# A nanobody against a PRD domain-containing protein

The target is a PRD domain-containing protein from Faecalibaculum rodentium: MLLWLKYTKYYIFNSATDRRKYMDRFQILLESGVIGQGTWEKTETVRTMLEQQLAPGDTLEMLLIHYAMALERQRRQEEIPALEAAVISEVMQDPRYQAASQLLSRIETETQCSFPVPEQQYLLVHLVNLMPA

The starting binder is a nanobody, numbered sequentially rather than by an antibody scheme: EVQLVESGGGVVQPGGSLRLSCAASGSIYKPPYEAWYRQAPGKQRELVALISSSGSIKSADSVKGRFTISRVNAKDTVYLQMNSLRPEDTALYYCYMLRSNSFTMETYWGQGTLVTVSS

A model of the two together, with the target as the first chain:
Amino acid sequence: MLLWLKYTKYYIFNSATDRRKYMDRFQILLESGVIGQGTWEKTETVRTMLEQQLAPGDTLEMLLIHYAMALERQRRQEEIPALEAAVISEVMQDPRYQAASQLLSRIETETQCSFPVPEQQYLLVHLVNLMPA
Amino acid sequence: EVQLVESGGGVVQPGGSLRLSCAASGSIYKPPYEAWYRQAPGKQRELVALISSSGSIKSADSVKGRFTISRVNAKDTVYLQMNSLRPEDTALYYCYMLRSNSFTMETYWGQGTLVTVSS
């Protein structure tokens, strides 16, 4: 786990300077067994959906990795703590929140998944930061 | 691994000032949200001030006009300037950051720095 994480952290860092490498990162995660084939396929569905209106880049990749890891946590029945109330209140007041919330709903519908509230909250932070102001 | 280190706490007389610092290490990603919380003995932890990556700031009513949150991106450090301190400000103060690591966005808390305001 730690060696694998160090390797992928190095790969992500290099991909920030060489954007063509981000597709290889997901292949590495799949081949190493960190994510399953179903998770990979759902993540690619999300990528295709989001790239219709959002530019590729590091922020999108971080959302997609988080999405994939959230699916794997759900498969393993692993829980994460909810966001602090003040933080989620600030997220909900962002002018981009309504669009981000709609996009999350589309993601869940298109990939036939239903995340628990804590996972939805973290995904909303990613989506809000990804959307143009 | 992201670690948060607070400093700047201490003992001060009512009406005095302190400046708390929280330095982050281990992540290259800018946090979308940073905050200071505090917990007095026997009470629940409460928000003191919050700053977003867009620069939006929120403060608890009890500290408005007296406490100011700020950040210096070049140092990856968030600050809390505390002026006109009162005995009821005595608490353990915690740095909070919502930050991405290589794979997920996670909540990070500092160990806490004690502020004691006594005459």
């Amino acid at each position: 786990m730690l060696l694998w994480l160090k390797y992928t952290k190095y790969y992500i860092f290099n991909s920030a300077t060489d954007r063509r490498k981000y597709m290889d990162r997901f292949q590495i995660l799949l081949e190493s067994g960190v994510i399953g084939q179903g998770t990979w396929e759902k993540t690619e569905t999300v990528r295709t959906m989001l790239e219709q209106q959002l530019a590729p880049g590091d922020t999108l990749e971080m959302l997609l990795i988080h999405y994939a890891m959230a699916l794997e946590r759900q498969r393993r029945q692993e829980e994460i703590p909810a966001l602090e109330a003040a933080v989620i209140s600030e997220v909900m007041q962002d002018p981009r929140y309504q669009a981000a919330s709609q996009l999350l709903s589309r993601i869940e519908t298109e990939t036939q998944c239903s995340f628990p509230v804590p996972e939805q909250q973290y995904l909303l932070v990613h989506l809000v930061n990804l959307m143009p102001a | 691994e992201v670690q948060l280190v607070e400093s700047g706490g201490g003992v001060v007389q009512p009406g005095g000032s302190l400046r708390l610092s929280c330095a982050a290490s281990g992540s290259i990603y800018k946090p979308p949200y940073e905050a200071w919380y505090r917990q007095a003995p026997g009470k629940q932890r409460e928000l003191v001030a919050l700053i977003s990556s867009s620069g939006s700031i929120k403060s608890a009513d009890s500290v408005k006009g007296r406490f100011t949150i700020s950040r210096v991106n070049a140092k990856d450090t968030v600050y809390l300037q505390m002026n006109s301190l009162r005995p009821e400000d005595t608490a353990l103060y915690y740095c909070y950051m919502l930050r991405s690591n290589s794979f997920t966005m996670e909540t990070y808390w500092g160990q806490g720095t004690l502020v004691t305001v006594s005459s």

All structures and effects described here come from computation, and none has been measured experimentally.

## CDR1 near target residues M62 and V125

The first candidate carries Y29R in the binder's CDR1 and ranks worse than the starting design. The tyrosine rests against the target's M62, whereas the arginine forms a salt bridge with the target's D58. An exposed ion pair competes with water and restricts a flexible side chain, so it may bring too little to replace the nonpolar contact. The starting design remains the running best.

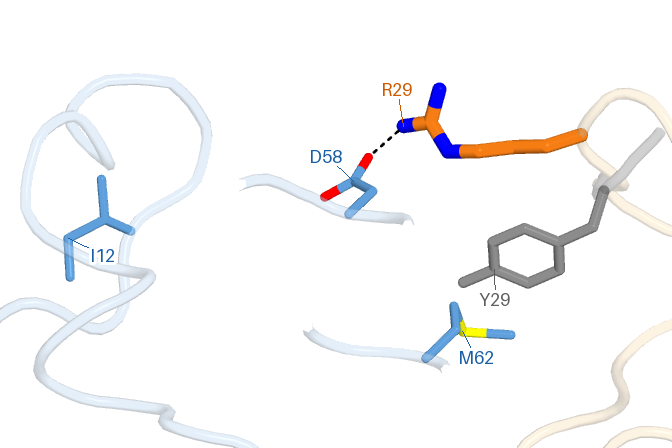
Y29R with target residues I12, D58 and M62, showing the old side chain in gray, the new one in orange and the target's residues in blue. Dashes in these pictures mark polar contacts in a single prediction; the text goes by what most predictions agree on, which may be fewer bonds.

P32F, also in CDR1, is predicted to stabilize the complex. The proline touches the target's V125, and the phenylalanine keeps that contact while extending to N129 on the same helix. Elsewhere, binder Y29 loses its packing with target M62, binder Y33 leaves target V125, and binder S56 gives up a hydrogen bond to target E90. The larger ring probably covers enough of the helix to outweigh these losses. P32F is carried into the running best.

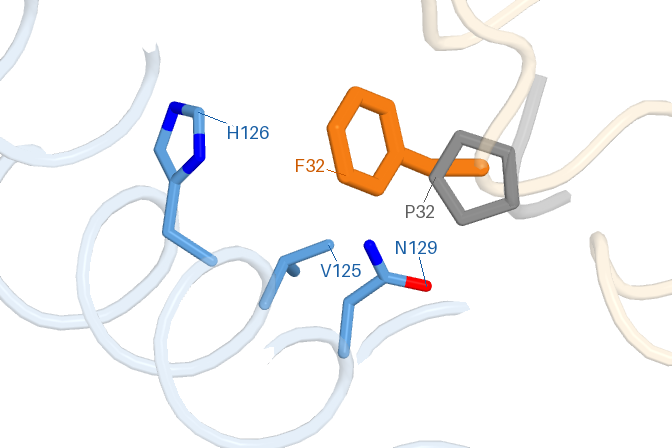
P32F with target residues V125, H126 and N129.

## The CDR loops around target residues L83 to E90

With L50K in CDR2, the candidate ranks far worse. The leucine lies against the target's A86, V87 and E90, but the lysine variant cannot be placed on the target with confidence. Although E90 might seem a natural partner for a positive charge, it already pairs with the binder's K58. A likely explanation is that a long, charged side chain fits poorly beside the nonpolar A86 and V87. Leucine stays.

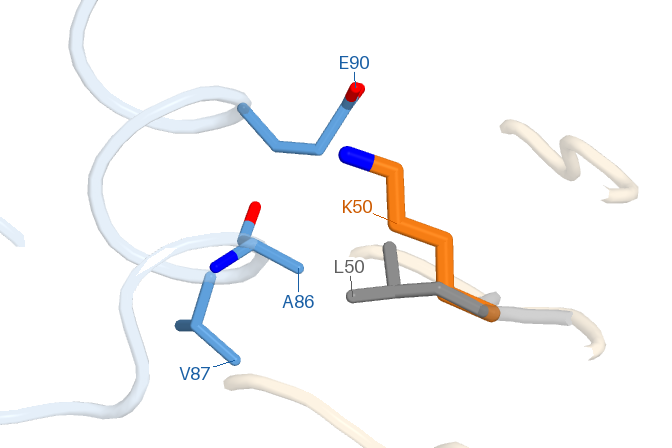
L50K laid onto the earlier design's pose, with target residues A86, V87 and E90.

L98Y in CDR3 is predicted to destabilize the complex severely. The leucine sits among the target's L83, Y122 and V125, a largely hydrophobic group well suited to a branched aliphatic side chain. No reliable binding arrangement emerges for tyrosine, so its contacts cannot be described. Its longer, rigid ring and polar hydroxyl may not fit the space, and the substitution is dropped.

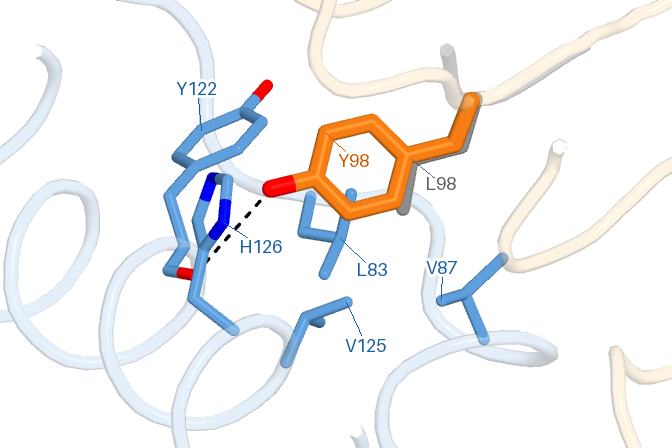
L98Y with target residues L83, V87, Y122, V125 and H126.

Back in CDR1, Y29L leaves the ranking essentially unchanged. In the running best, the tyrosine only grazes the target's F13, and the leucine finds no lasting partner. With F32 in place, binder position 29 appears to contribute little. The running best keeps Y29.

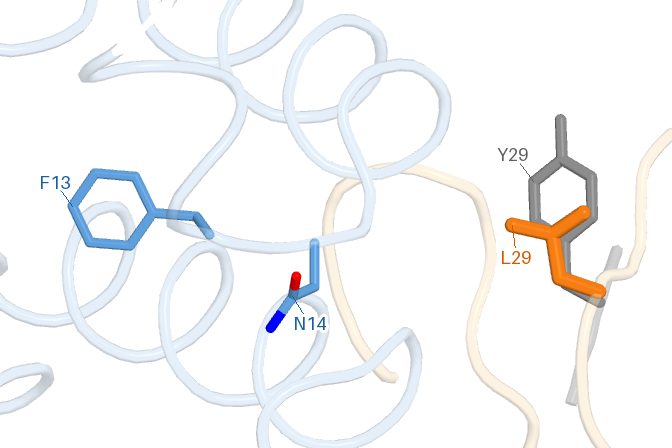
Y29L with target residues F13 and N14.

The next candidate, L50R in CDR2, ranks far worse than the running best. The leucine's contacts with target A86, V87 and E90 again give way to a complex too uncertain to interpret. Lysine and arginine end in differently shaped groups, so their shared result points to their length, their positive charge or both. L50 is retained.

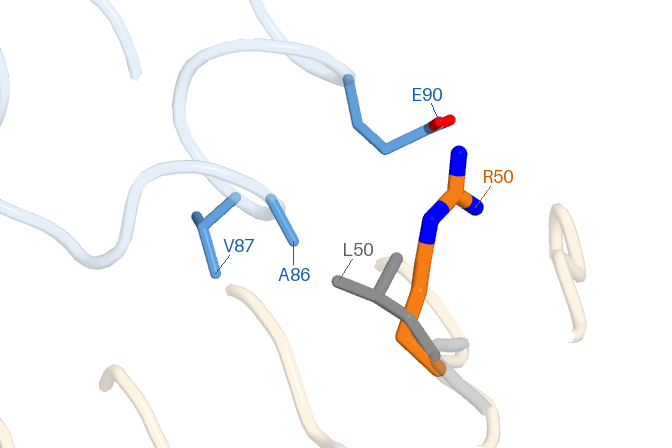
L50R laid onto the earlier design's pose, with target residues A86, V87 and E90.

## CDR3 and the neighboring CDR1

S100R in CDR3 is predicted to destabilize the complex. The serine only brushes the target's M62 and H126, while the arginine lies against M62 and forms a salt bridge with target D58. Binder F103 also gains contact with target R25. These additions do not explain the decline, though the cost of confining and partly dehydrating an arginine may contribute. As with Y29R, reaching D58 brings no net benefit, and serine stays.

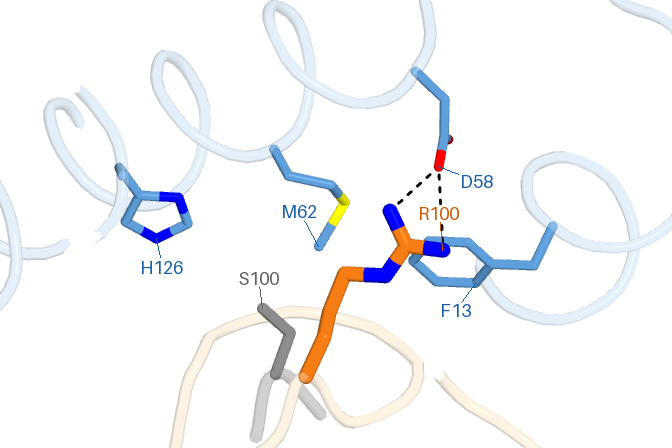
S100R with target residues F13, D58, M62 and H126.

T107Q, later in CDR3, ranks better. The threonine hydrogen-bonds to the target's Y122. Glutamine preserves that bond, settles against target L83 and adds hydrogen bonds to the backbone of target A82 and E84. Its longer side chain ends in an amide that can both donate and accept hydrogen bonds, which plausibly lets it link this target loop to the helix bearing Y122. Q107 joins F32 in the running best.

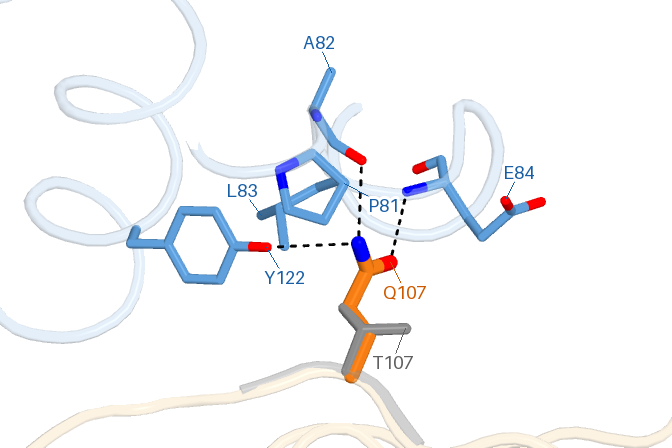
T107Q with target residues P81, A82, L83, E84 and Y122.

On this updated background, Y29R in CDR1 ranks about the same as the running best. The tyrosine now makes only glancing contact with target M62, and the arginine has no persistent partner. The earlier penalty may therefore have reflected the loss of packing that has since faded, showing how a substitution's effect can depend on its surroundings. Y29 is kept.

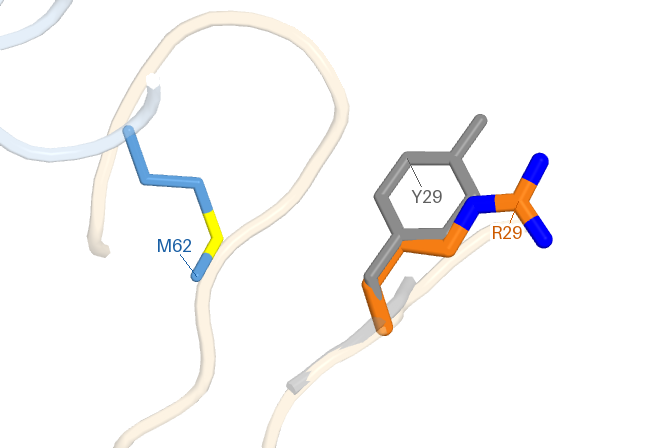
Y29R with target residue M62.

Removing a CDR3 side chain through T104G is predicted to stabilize the complex. The threonine contacts the target's M69, whereas glycine only skims target M62, I65 and H66. Binder Q107 gains packing with target Y122, but binder K30 loses its contact with target M62, and binder L50 draws away from target A86 and V87. The contacts alone do not account for the improvement. Glycine may relieve crowding or allow a backbone conformation that lets the loop settle more comfortably. G104 is carried forward.

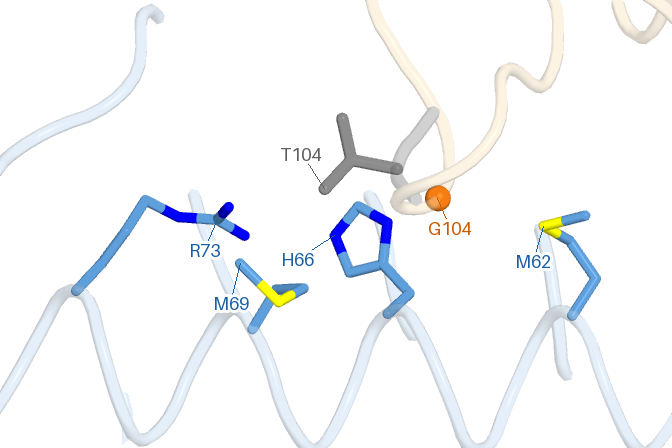
T104G with target residues M62, H66, M69 and R73.

The candidate with Y96R, at the base of CDR3, ranks worse. The tyrosine lies across the target's E84 and V87, while arginine scarcely reaches either and forms no salt bridge with the glutamate. Binder Y37 and Q107 lose their hydrogen bonds to target E84, and binder L98 loses contact with target V125. Binder L50 regains target A86 and binder S53 bonds to target N129, apparently without making up the difference. The aromatic ring seems to support the surrounding interactions, and Y96 stays.

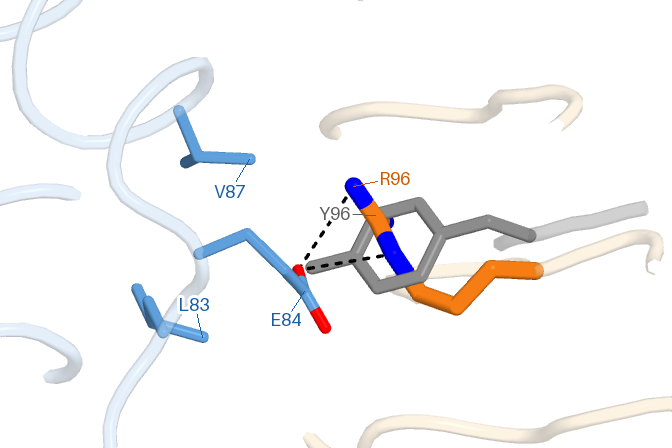
Y96R with target residues L83, E84 and V87.

## CDR side chains along the target helices

L50H in CDR2 has no appreciable effect on the ranking. By now the leucine's only firm contact is with target E90, which histidine preserves. Binder Y33 shifts from target E90 and V91 toward A86, and binder Y37 loses its hydrogen bond to target E84. Meanwhile, binder Y29 and F32 gain contacts with target M62 and H126, respectively. Histidine is compact and usually neutral, which may explain why it is tolerated where lysine and arginine are not, although those were tried on an earlier background. The running best keeps L50.

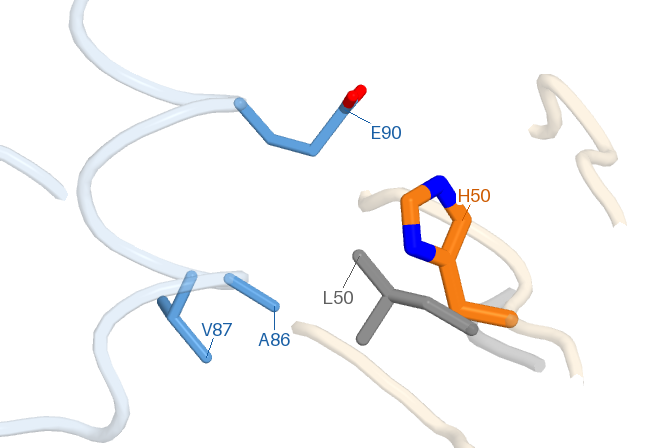
L50H with target residues A86, V87 and E90.

S102H in CDR3 is predicted to leave the complex about as stable as before. The serine lightly touches target R25 and I65, while histidine leans on target K9 and makes a backbone hydrogen bond with R25. Binder Y29 also gains contact with target F13, and binder F103 with target W4 and L5. These added contacts near the target's N-terminus bring no evident benefit, so S102 remains.

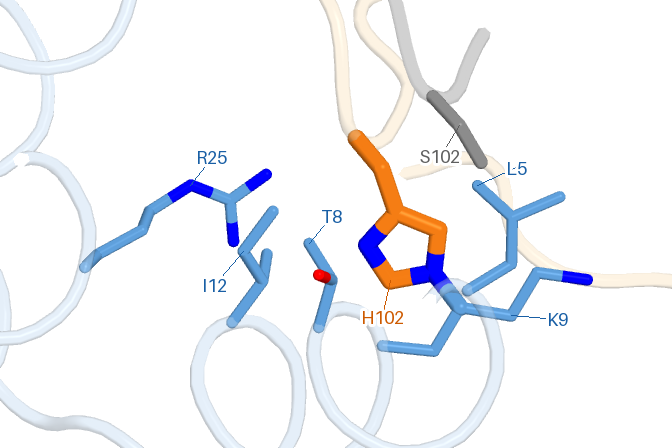
S102H with target residues L5, T8, K9, I12 and R25.

For the adjacent substitution, F103M, the ranking holds level. The phenylalanine contacts the target's L29 and M69, and methionine keeps only the contact with M69. A flexible hydrophobic side chain seems able to stand in for the ring here. With no predicted advantage, it is not adopted.

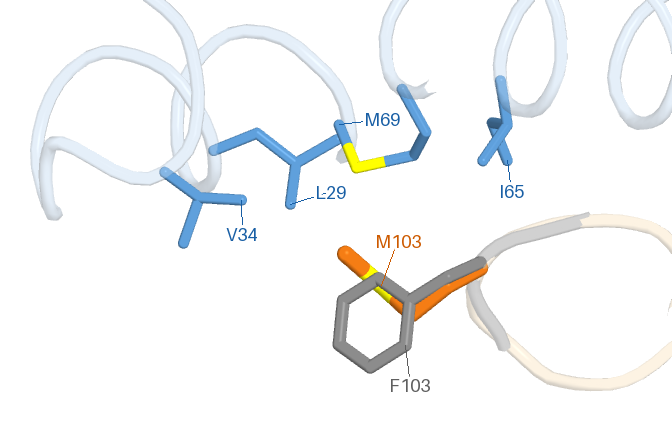
F103M with target residues L29, V34, I65 and M69.

Y33I in CDR1 ranks on a par with the running best. The tyrosine spans target V87, E90 and V91, and isoleucine retains V87 and E90. Binder Y29, L50 and S53 gain interactions with target M62, V87 and N129, respectively, while binder Y37 loses its hydrogen bond to target E84 and binder S100 leaves M62. The changes may offset one another, and nonpolar bulk appears sufficient at this position. Y33 is retained.

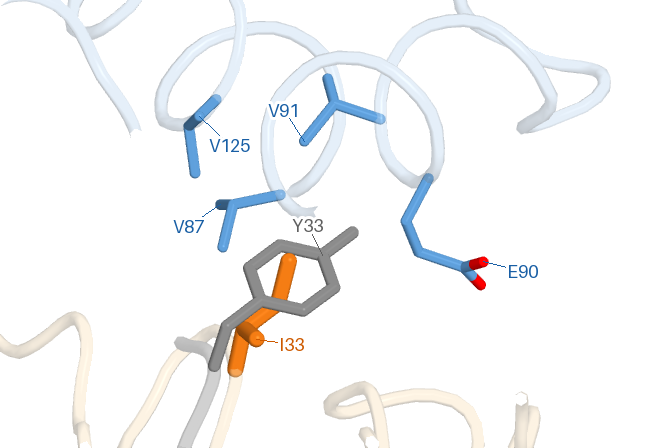
Y33I with target residues V87, E90, V91 and V125.

## The interface as a whole

The best design combines P32F, T107Q and T104G. It ranks far better than the starting design, and its interface is predicted with confidence.

Its sequence is: EVQLVESGGGVVQPGGSLRLSCAASGSIYKPFYEAWYRQAPGKQRELVALISSSGSIKSADSVKGRFTISRVNAKDTVYLQMNSLRPEDTALYYCYMLRSNSFGMEQYWGQGTLVTVSS

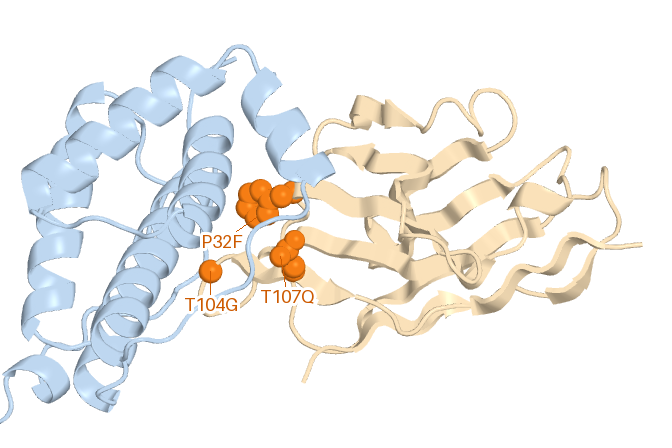
The whole final complex, with the target in pale blue, the binder in pale orange and the side chains that differ from the start as orange spheres.

The predictions favor close nonpolar packing over target L83, V87, Y122 and V125. On the binder, this means leucine at 98, an aromatic ring at 96 and phenylalanine at 32, which extends the coverage to target N129. Hydrophobic residues also suit binder positions 33 and 103, with some freedom of shape. Binder M105, never varied, lies against target Y122, V125 and H126 and makes a backbone hydrogen bond with target H66.

Glutamine is favored at binder position 107, where it links the target's A82 and E84 backbone to Y122, and glycine is preferred to threonine at 104. Binder position 50 accepts a compact, uncharged side chain. The modelled interface also pairs binder R45 with target E84 and binder K58 with target E90, although no substitution tests these salt bridges.

The predictions disfavor tyrosine at binder position 98, lysine or arginine at 50, and arginine at 96 or 100. The changes tried at binder positions 29 and 102 offer no gain, nor does reaching for target D58. A nearby acidic residue on this target is not reason enough to add a positive charge, especially at the expense of a well-fitted nonpolar side chain.